Side-chain substitutions in a minibinder against a homeobox domain-containing protein

The target was a homeobox domain-containing protein from Bilateria.

Target sequence: MCKKRGRQTYTRHQTLELEKEFHYNKYLTRRRRIELNRTLGLSERQIKIWFQNRRMKMKKENKGCDSTTNDSASSSS

Starting binder sequence: PFLAPFKSRAEILREIRYIAEDEAETLDLMGVSDELFVSEMRDAERDFSRAEPSLAPEIRRIFDATVARRQ

Predicted structure:
């Protein structure tokens, strides 16, 4: 049921700054969000969505990385 | 520290409430399943409760109310 959200494009600079902020804090305070809005030219909505996607992506990567046991280990030779 | 600038308990809880509501709105916009929605809200509650243990009951109330409104 999920359709792709093709409107969300970020420049290379915006992405690097967002990743830097994410490593600093996984959740944005109101003050930091306002700063990012001003410096990056992204709406607060765009910033919120980016952070939520990044947190969910991090959890999926950790879960996949953590399944070292009977993961489909028989899948390859 | 993300909460270090706040001095009073009321200011800390107000910020957490904003974050909880923002997260719920964002998850709704993304169209996530109810299971994922609850999971993400629980993870956030846990993170903030670890950061502010003396406020954990209040933080739980904030997140429980936000999740309940989603039904």
């Amino acid at each position: 049921m999920c359709k792709k959200r093709g409107r969300q494009t970020y420049t290379r600079h915006q992405t690097l700054e967002l990743e830097k902020e994410f490593h600093y804090n996984k959740y944005l305070t109101r003050r930091r969000r306002i700063e990012l809005n001003r410096t990056l030219g992204l709406s607060e909505r765009q910033i919120k969505i980016w952070f939520q996607n990044r947190r969910m992506k991090m959890k999926k990567e950790n879960k996949g990385c953590d399944s070292t046991t009977n993961d489909s280990a028989s899948s390859s030779s | 520290p993300f909460l270090a600038p706040f001095k009073s308990r009321a200011e800390i809880l107000r910020e957490i409430r904003y974050i909880a509501e923002d997260e719920a709105e964002t998850l709704d916009l993304m169209g996530v399943s109810d299971e994922l929605f609850v999971s993400e809200m629980r993870d956030a509650e846990r993170d903030f409760s670890r950061a502010e243990p003396s406020l954990a009951p209040e933080i739980r109330r904030i997140f429980d109310a936000t999740v309940a409104r989603r039904q």

Nothing was measured in the laboratory; every structure and every effect described here was a computational prediction.

The first design carried Glu45Gln, at a position in the binder's second helix with no steady target contact. Toward the target, it was predicted to be neither stronger nor weaker than its parent, the starting binder. Glutamine made no steady contact either, which probably explained the indifference, and the substitution was not kept.

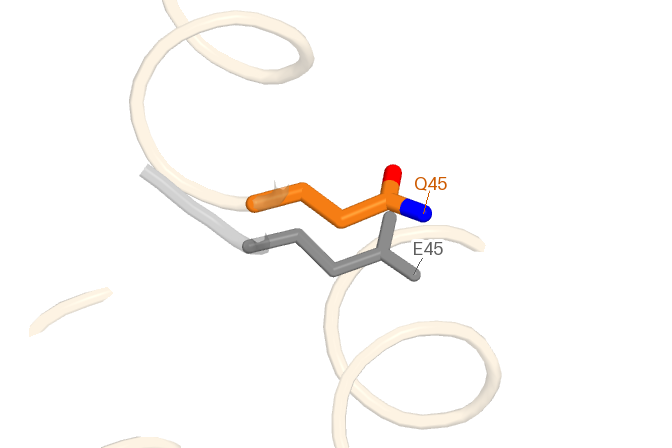
Glu45Gln, with the old side chain in gray and the new in orange; target residues, blue in other close-ups, are too distant to be drawn. Here and below, any dashes link polar atoms that lie close in one sampled model; some don't hold up in repeat predictions, and the text doesn't count them.

The next design paired Gly31Glu, at a loop position without steady contact, with Ala44Leu, where alanine lay against target Tyr27. Applied to the parent, the pair yielded a looser predicted binder. Leu44 still touched Tyr27, but binder Phe48 lost its contact with that ring while binder Phe2 gained one. The larger leucine may have crowded the site, although losing the flexible glycine could also have mattered.

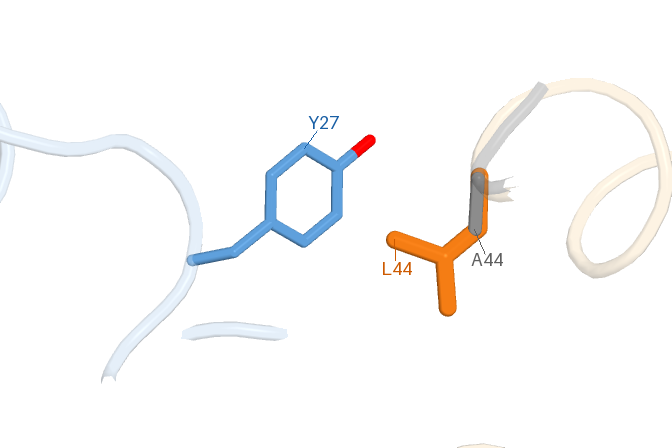
Ala44Leu beside target Tyr27.

Asp22Glu, Leu29Ala and Met30Phe all altered the first helix. Asp22 had formed salt bridges with target Arg33 and Lys48, Leu29 had rested on target Arg45, and Met30 on target Gln52 and Met56. Once these substitutions were introduced, the binder became weaker in the prediction. It could not be placed confidently on the target, so no new contacts were available to explain the loss.

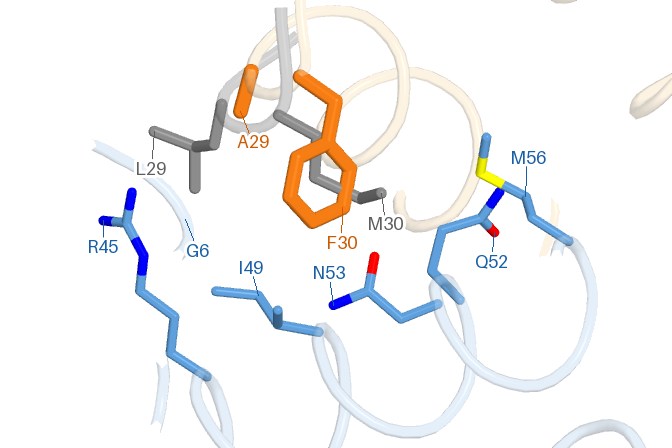
Met30Phe and Leu29Ala among target Arg45, Ile49, Gln52 and Met56.

Asp47Ala removed a second-helix carboxylate that paired with target Lys26 and hydrogen-bonded to target Tyr27. Following this substitution, the binder was expected to bind about as tightly as the parent, which was retained. Alanine only grazed Tyr27. The lost polar contacts apparently contributed little, perhaps because water competes well for exposed charges.

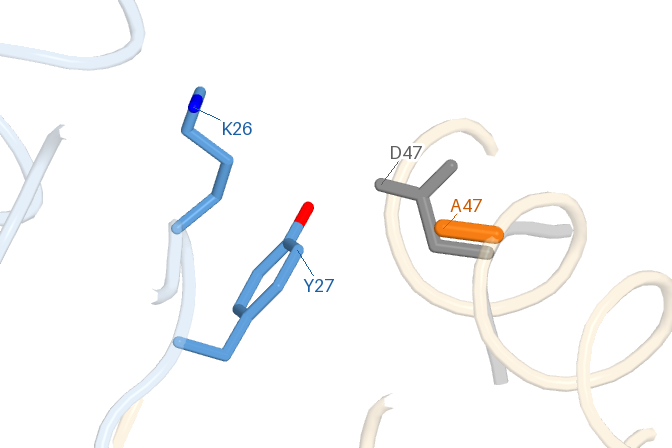
Asp47Ala next to target Lys26 and Tyr27.

The Leu29Trp design enlarged the side chain lying on target Arg45. Toward the target, it was computed to be neither stronger nor weaker than the parent. Tryptophan reached target Ile49 as well as Arg45, but the wider coverage alone seemed to bring no advantage, and it was not kept.

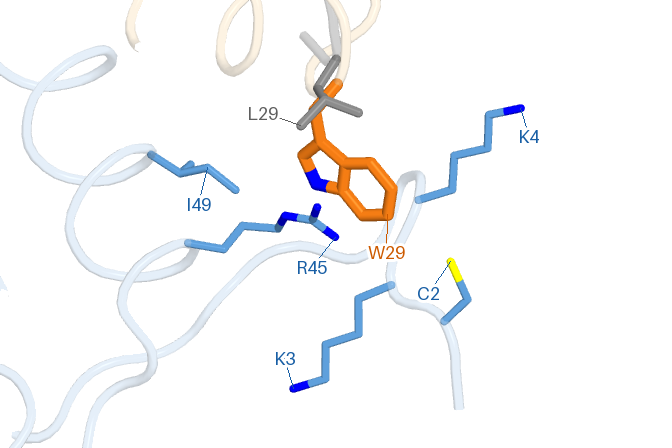
Leu29Trp with target Lys4, Arg45 and Ile49.

Phe2Ser, Asp22Tyr and Leu29Gln replaced, respectively, a loop residue touching target Asn25, the partner of target Arg33 and Lys48, and the residue on target Arg45. Applied together, they yielded a looser predicted binder. No reliable bound arrangement emerged. Removing the charge at binder position 22 was a plausible cause, but its effect was not isolated.

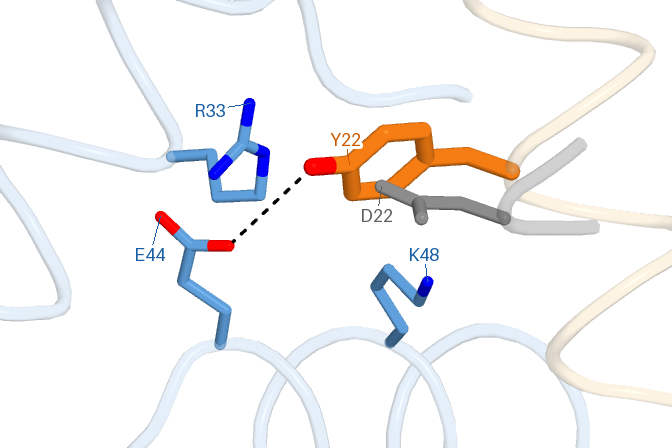
Asp22Tyr near target Arg33, Glu44 and Lys48.

Phe48Pro replaced a second-helix ring that leaned on target Tyr27. Once it was introduced, predicted binding became far weaker. The binder's position on the target was now uncertain. Proline both removes the aromatic surface and lacks the backbone hydrogen that a helix needs, so packing, folding or both may have suffered.

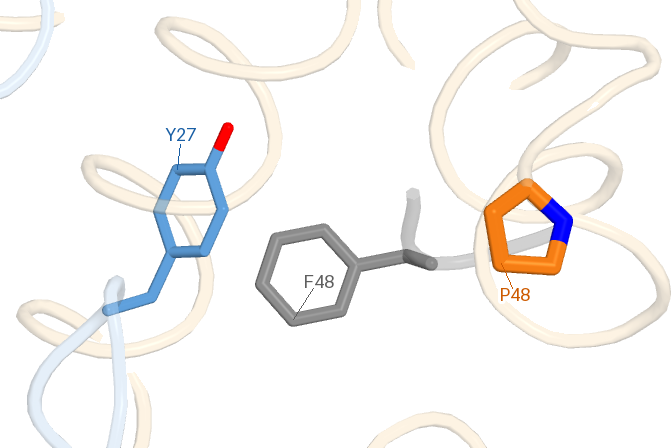
Phe48Pro, laid onto the parent's pose, beside target Tyr27.

Glu40Asn was combined with Phe48Val. In the second helix, Glu40 had hydrogen-bonded to target Gln52, lain against target Met56 and paired with target Lys59, while Phe48 had touched target Tyr27. Following these substitutions, the binder was expected to bind less tightly. Asn40 kept only the hydrogen bond, and Val48 made no steady contact. Both side chains were probably too short to replace their predecessors.

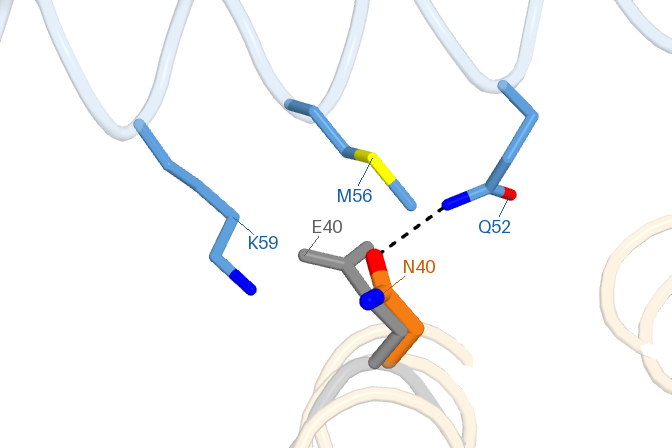
Glu40Asn facing target Gln52, Met56 and Lys59.

Another design joined Leu27Phe, where leucine touched target Gln52, to Glu40Leu, where glutamate engaged target Gln52, Met56 and Lys59. Toward the target, it was predicted to be the weaker binder. Phe27 stayed on Gln52, Leu40 touched only Met56, and binder Leu36 lost its hold on that methionine. Disturbed local packing may have been responsible, though the substitutions could not be separated.

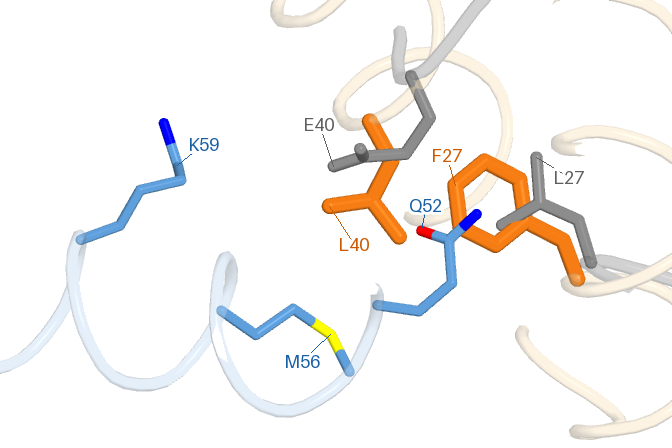
Glu40Leu and Leu27Phe with target Gln52, Met56 and Lys59.

Leu29Tyr, Ser39Glu and Asp47Trp were made together. Leu29 had rested on target Arg45, Ser39 in the second helix had only brushed target Lys59, and Asp47 had engaged target Lys26 and Tyr27. Applied to the parent, the set yielded a tighter predicted binder, which became the new parent. Tyr29 covered target Arg45 and Ile49, Glu39 formed a salt bridge with Lys59, and Trp47 lay against Lys26 and Tyr27. Broader aromatic packing and the added charge pair could each have helped, although similar contacts from Trp29 alone had not been enough.

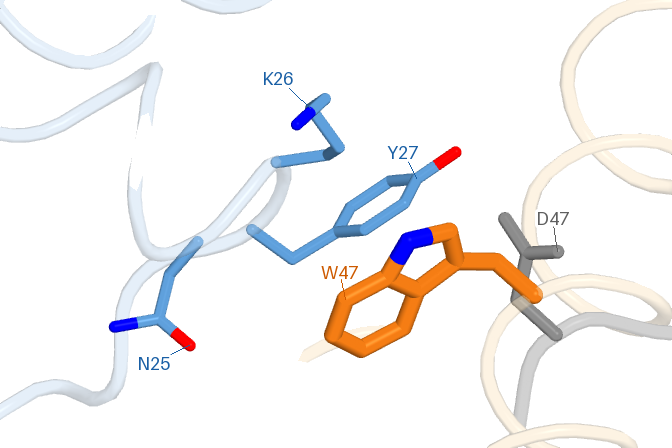
Asp47Trp alongside target Asn25, Lys26 and Tyr27.

Glu15Ser, Asp22Tyr and Glu40Asp each altered an acidic residue. Glu15, in the first helix, had touched target Thr29 and hydrogen-bonded to the backbone of target Arg30; Asp22 had paired with target Arg33 and Lys48; and Glu40 had spanned target Gln52, Met56 and Lys59. Once these were introduced, the binder became far weaker in the prediction. No dependable complex was obtained, as in the earlier designs that changed Asp22, which implicated that position without isolating it.

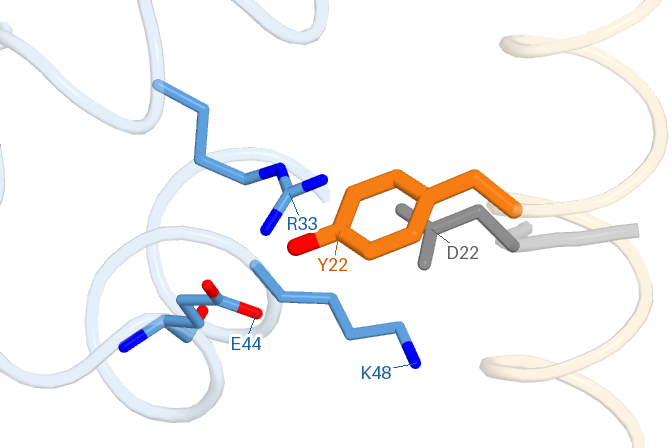
Asp22Tyr amid target Arg33, Glu44 and Lys48.

Glu23Gln neutralized a first-helix residue that, in this parent, formed a salt bridge with target Arg55, and Leu55Val changed a binder loop residue without steady contact. Following these substitutions, the binder was expected to bind more tightly, and both were carried forward. Gln23 hydrogen-bonded to target Gln52, while Val55 stayed out of the interface. An amide, able to donate as well as accept hydrogen bonds, may have suited the site, but an indirect effect of valine remained possible.

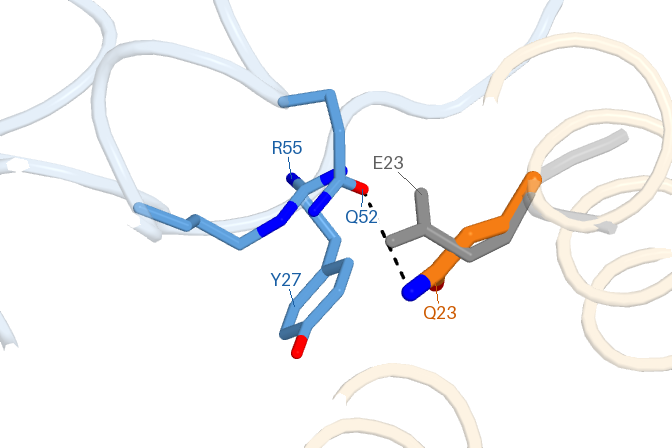
Glu23Gln with target Tyr27, Gln52 and Arg55.

The Ala10Arg, Ile12Arg and Glu40Met design was built from this new parent. Of the replaced residues, only Glu40 had steadily engaged the target, at Gln52, Met56 and Lys59. Predicted binding was neither stronger nor weaker, and the parent stood. The new arginines made no steady contact, while Met40 lay against target Arg55 and Met56. Packing by this long, flexible side chain may have offset the lost polar interactions.

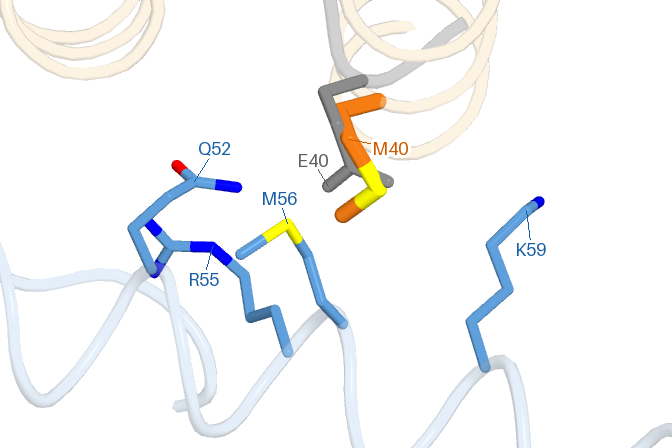
Glu40Met among target Gln52, Arg55, Met56 and Lys59.

Glu15Asp, Leu27Glu and Ala44Phe came next. Glu15 had contacted target Thr29 and Arg30, Leu27 had touched target Gln52, and Ala44 had met target Tyr27 through packing and a backbone hydrogen bond. Applied to the parent, they yielded a far looser predicted binder. Asp15 lost steady contact and Glu27 scarcely reached Gln52, whereas Phe44 kept alanine's interactions. Binder Leu36 and Glu40 also came away from target Met56, suggesting that the second helix had shifted, possibly to accommodate the ring.

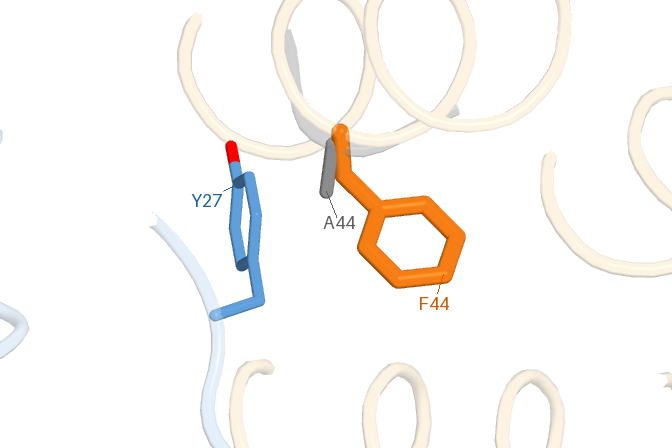
Ala44Phe beside target Tyr27.

Tyr18Asp replaced a first-helix ring that lay on target Arg30 and Arg33 and hydrogen-bonded to the latter. Once it was introduced, predicted binding became tighter, and this design became the parent. Asp18 only grazed Arg30, and binder Phe2 and Glu15 lost contacts, but binder Ile19 settled against target Leu28 and Thr29. Removing the bulky ring may have let the helix sit better against this target loop. A negative charge near the arginines may also have helped, even without a salt bridge.

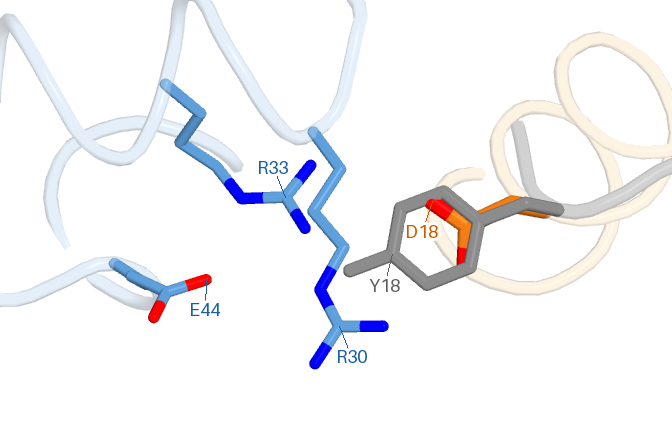
Tyr18Asp near target Arg30, Arg33 and Glu44.

Tyr29Glu, Ala44Ile and Trp47Asp were then combined. Tyr29 had covered target Lys4, Arg45 and Ile49, Ala44 had sat against target Tyr27, and Trp47 against target Lys26 and Tyr27. Following these substitutions, the binder was expected to bind far less tightly. Glu29 formed a salt bridge with Arg45 but gave up the other contacts, Ile44 lost the backbone hydrogen bond, and Asp47 engaged only Tyr27. The new polar contacts apparently could not make up for reduced aromatic packing, crowding at position 44, or both.

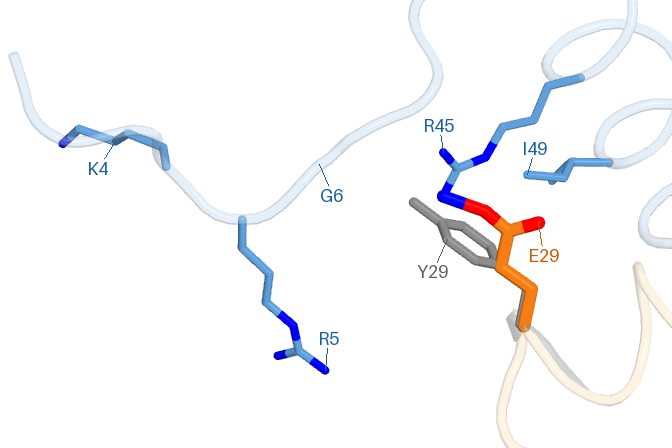
Tyr29Glu with target Lys4, Arg45 and Ile49.

The Thr26Asp design changed a first-helix residue nestled among target Lys48, Ile49 and Gln52. Toward the target, it was computed to be the weaker binder. Asp26 gained a salt bridge with Lys48 but no longer touched Gln52. Holding a carboxylate against the nonpolar Ile49 probably cost more than the charge pair returned.

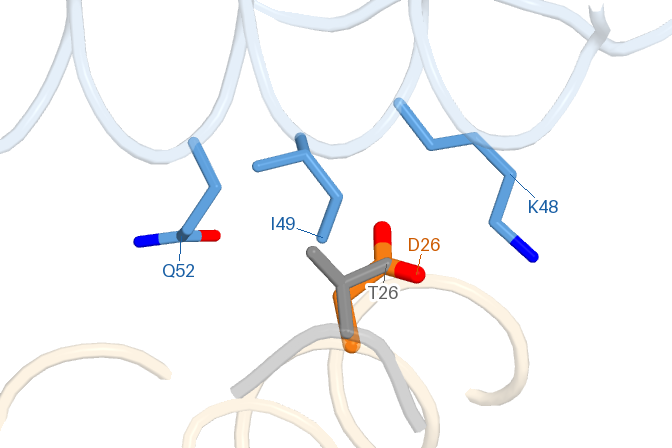
Thr26Asp among target Lys48, Ile49 and Gln52.

Glu40Met again replaced the glutamate on target Gln52, Met56 and Lys59, now with Thr66Ile at a third-helix position lacking steady contact. Applied together, they yielded a binder predicted to be equivalent to the parent, and neither was kept. Met40 lay along target Arg55, Met56 and Lys59, binder Glu39 lost its salt bridge, and Ile66 stayed outside the interface. Packing again seemed to have been traded evenly for polar contacts.

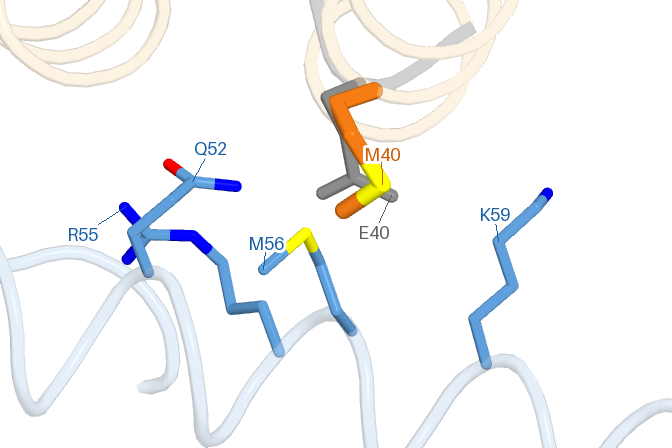
Glu40Met facing target Gln52, Arg55, Met56 and Lys59.

Met30Leu and Glu39His replaced a residue resting on target Gln52 and a salt-bridge partner of target Lys59. Once they were introduced, the binder became weaker in the prediction. Leu30 still touched Gln52, but His39 hardly reached Lys59. The lost charge pair was the more visible explanation, although leucine's branched shape could have contributed.

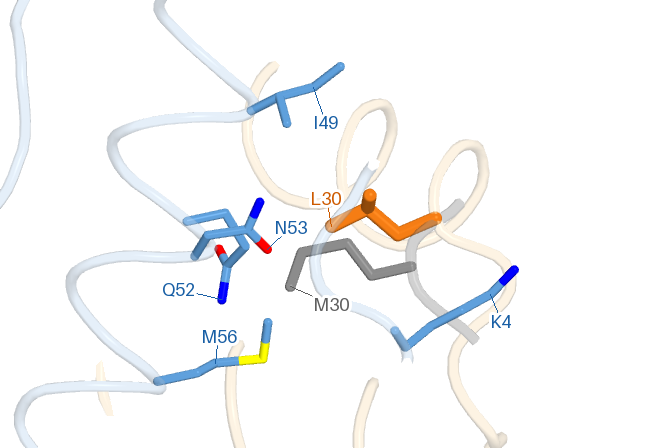
Met30Leu with target Ile49, Gln52, Asn53 and Met56.

The best design overall was the one produced by Tyr18Asp, which also carried Glu23Gln, Leu29Tyr, Ser39Glu, Asp47Trp and Leu55Val. It was predicted to bind far more tightly than the starting binder, and its interface was modelled with confidence.

Final binder sequence: PFLAPFKSRAEILREIRDIAEDQAETLDYMGVSDELFVEEMRDAERWFSRAEPSVAPEIRRIFDATVARRQ

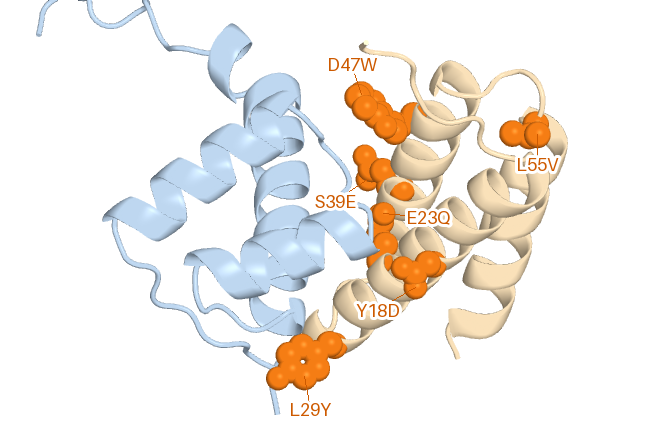
The final complex, with the target in pale blue, the binder in pale orange and the side chains that differ from the start as orange spheres.

Taken together, the predictions favored a binder that met this basic target with well-placed acids and broad packing surfaces. On the binder's first helix, they favored a nonpolar Ile19 against the target loop from Tyr27 to Thr29, an acidic Asp22 by target Arg33 and Lys48, and an aromatic Tyr29 over target Lys4, Arg45 and Ile49. Uncharged Thr26, Leu27 and Met30 lined the target helix around Gln52. A small acid was preferred to tyrosine at binder position 18. Glutamine at position 23 was supported only in combination, and its hydrogen bond did not persist in the final model.

On the second helix, the favored arrangement set nonpolar Leu36 on target Met56 and gathered acidic Glu39, Glu40 and Asp43 around target Lys59. Methionine was tolerated at position 40, whereas shorter residues there appeared only in designs with weaker predicted binding. Target Tyr27 was best enclosed by the binder's small Ala44 and aromatic Trp47 and Phe48. The predictions argued most directly against proline at binder position 48 and aspartate at position 26 and, from combined substitutions only, against replacing Asp22 or enlarging Ala44. They did not favor a new salt bridge when it came at the expense of existing packing at positions 26 or 29.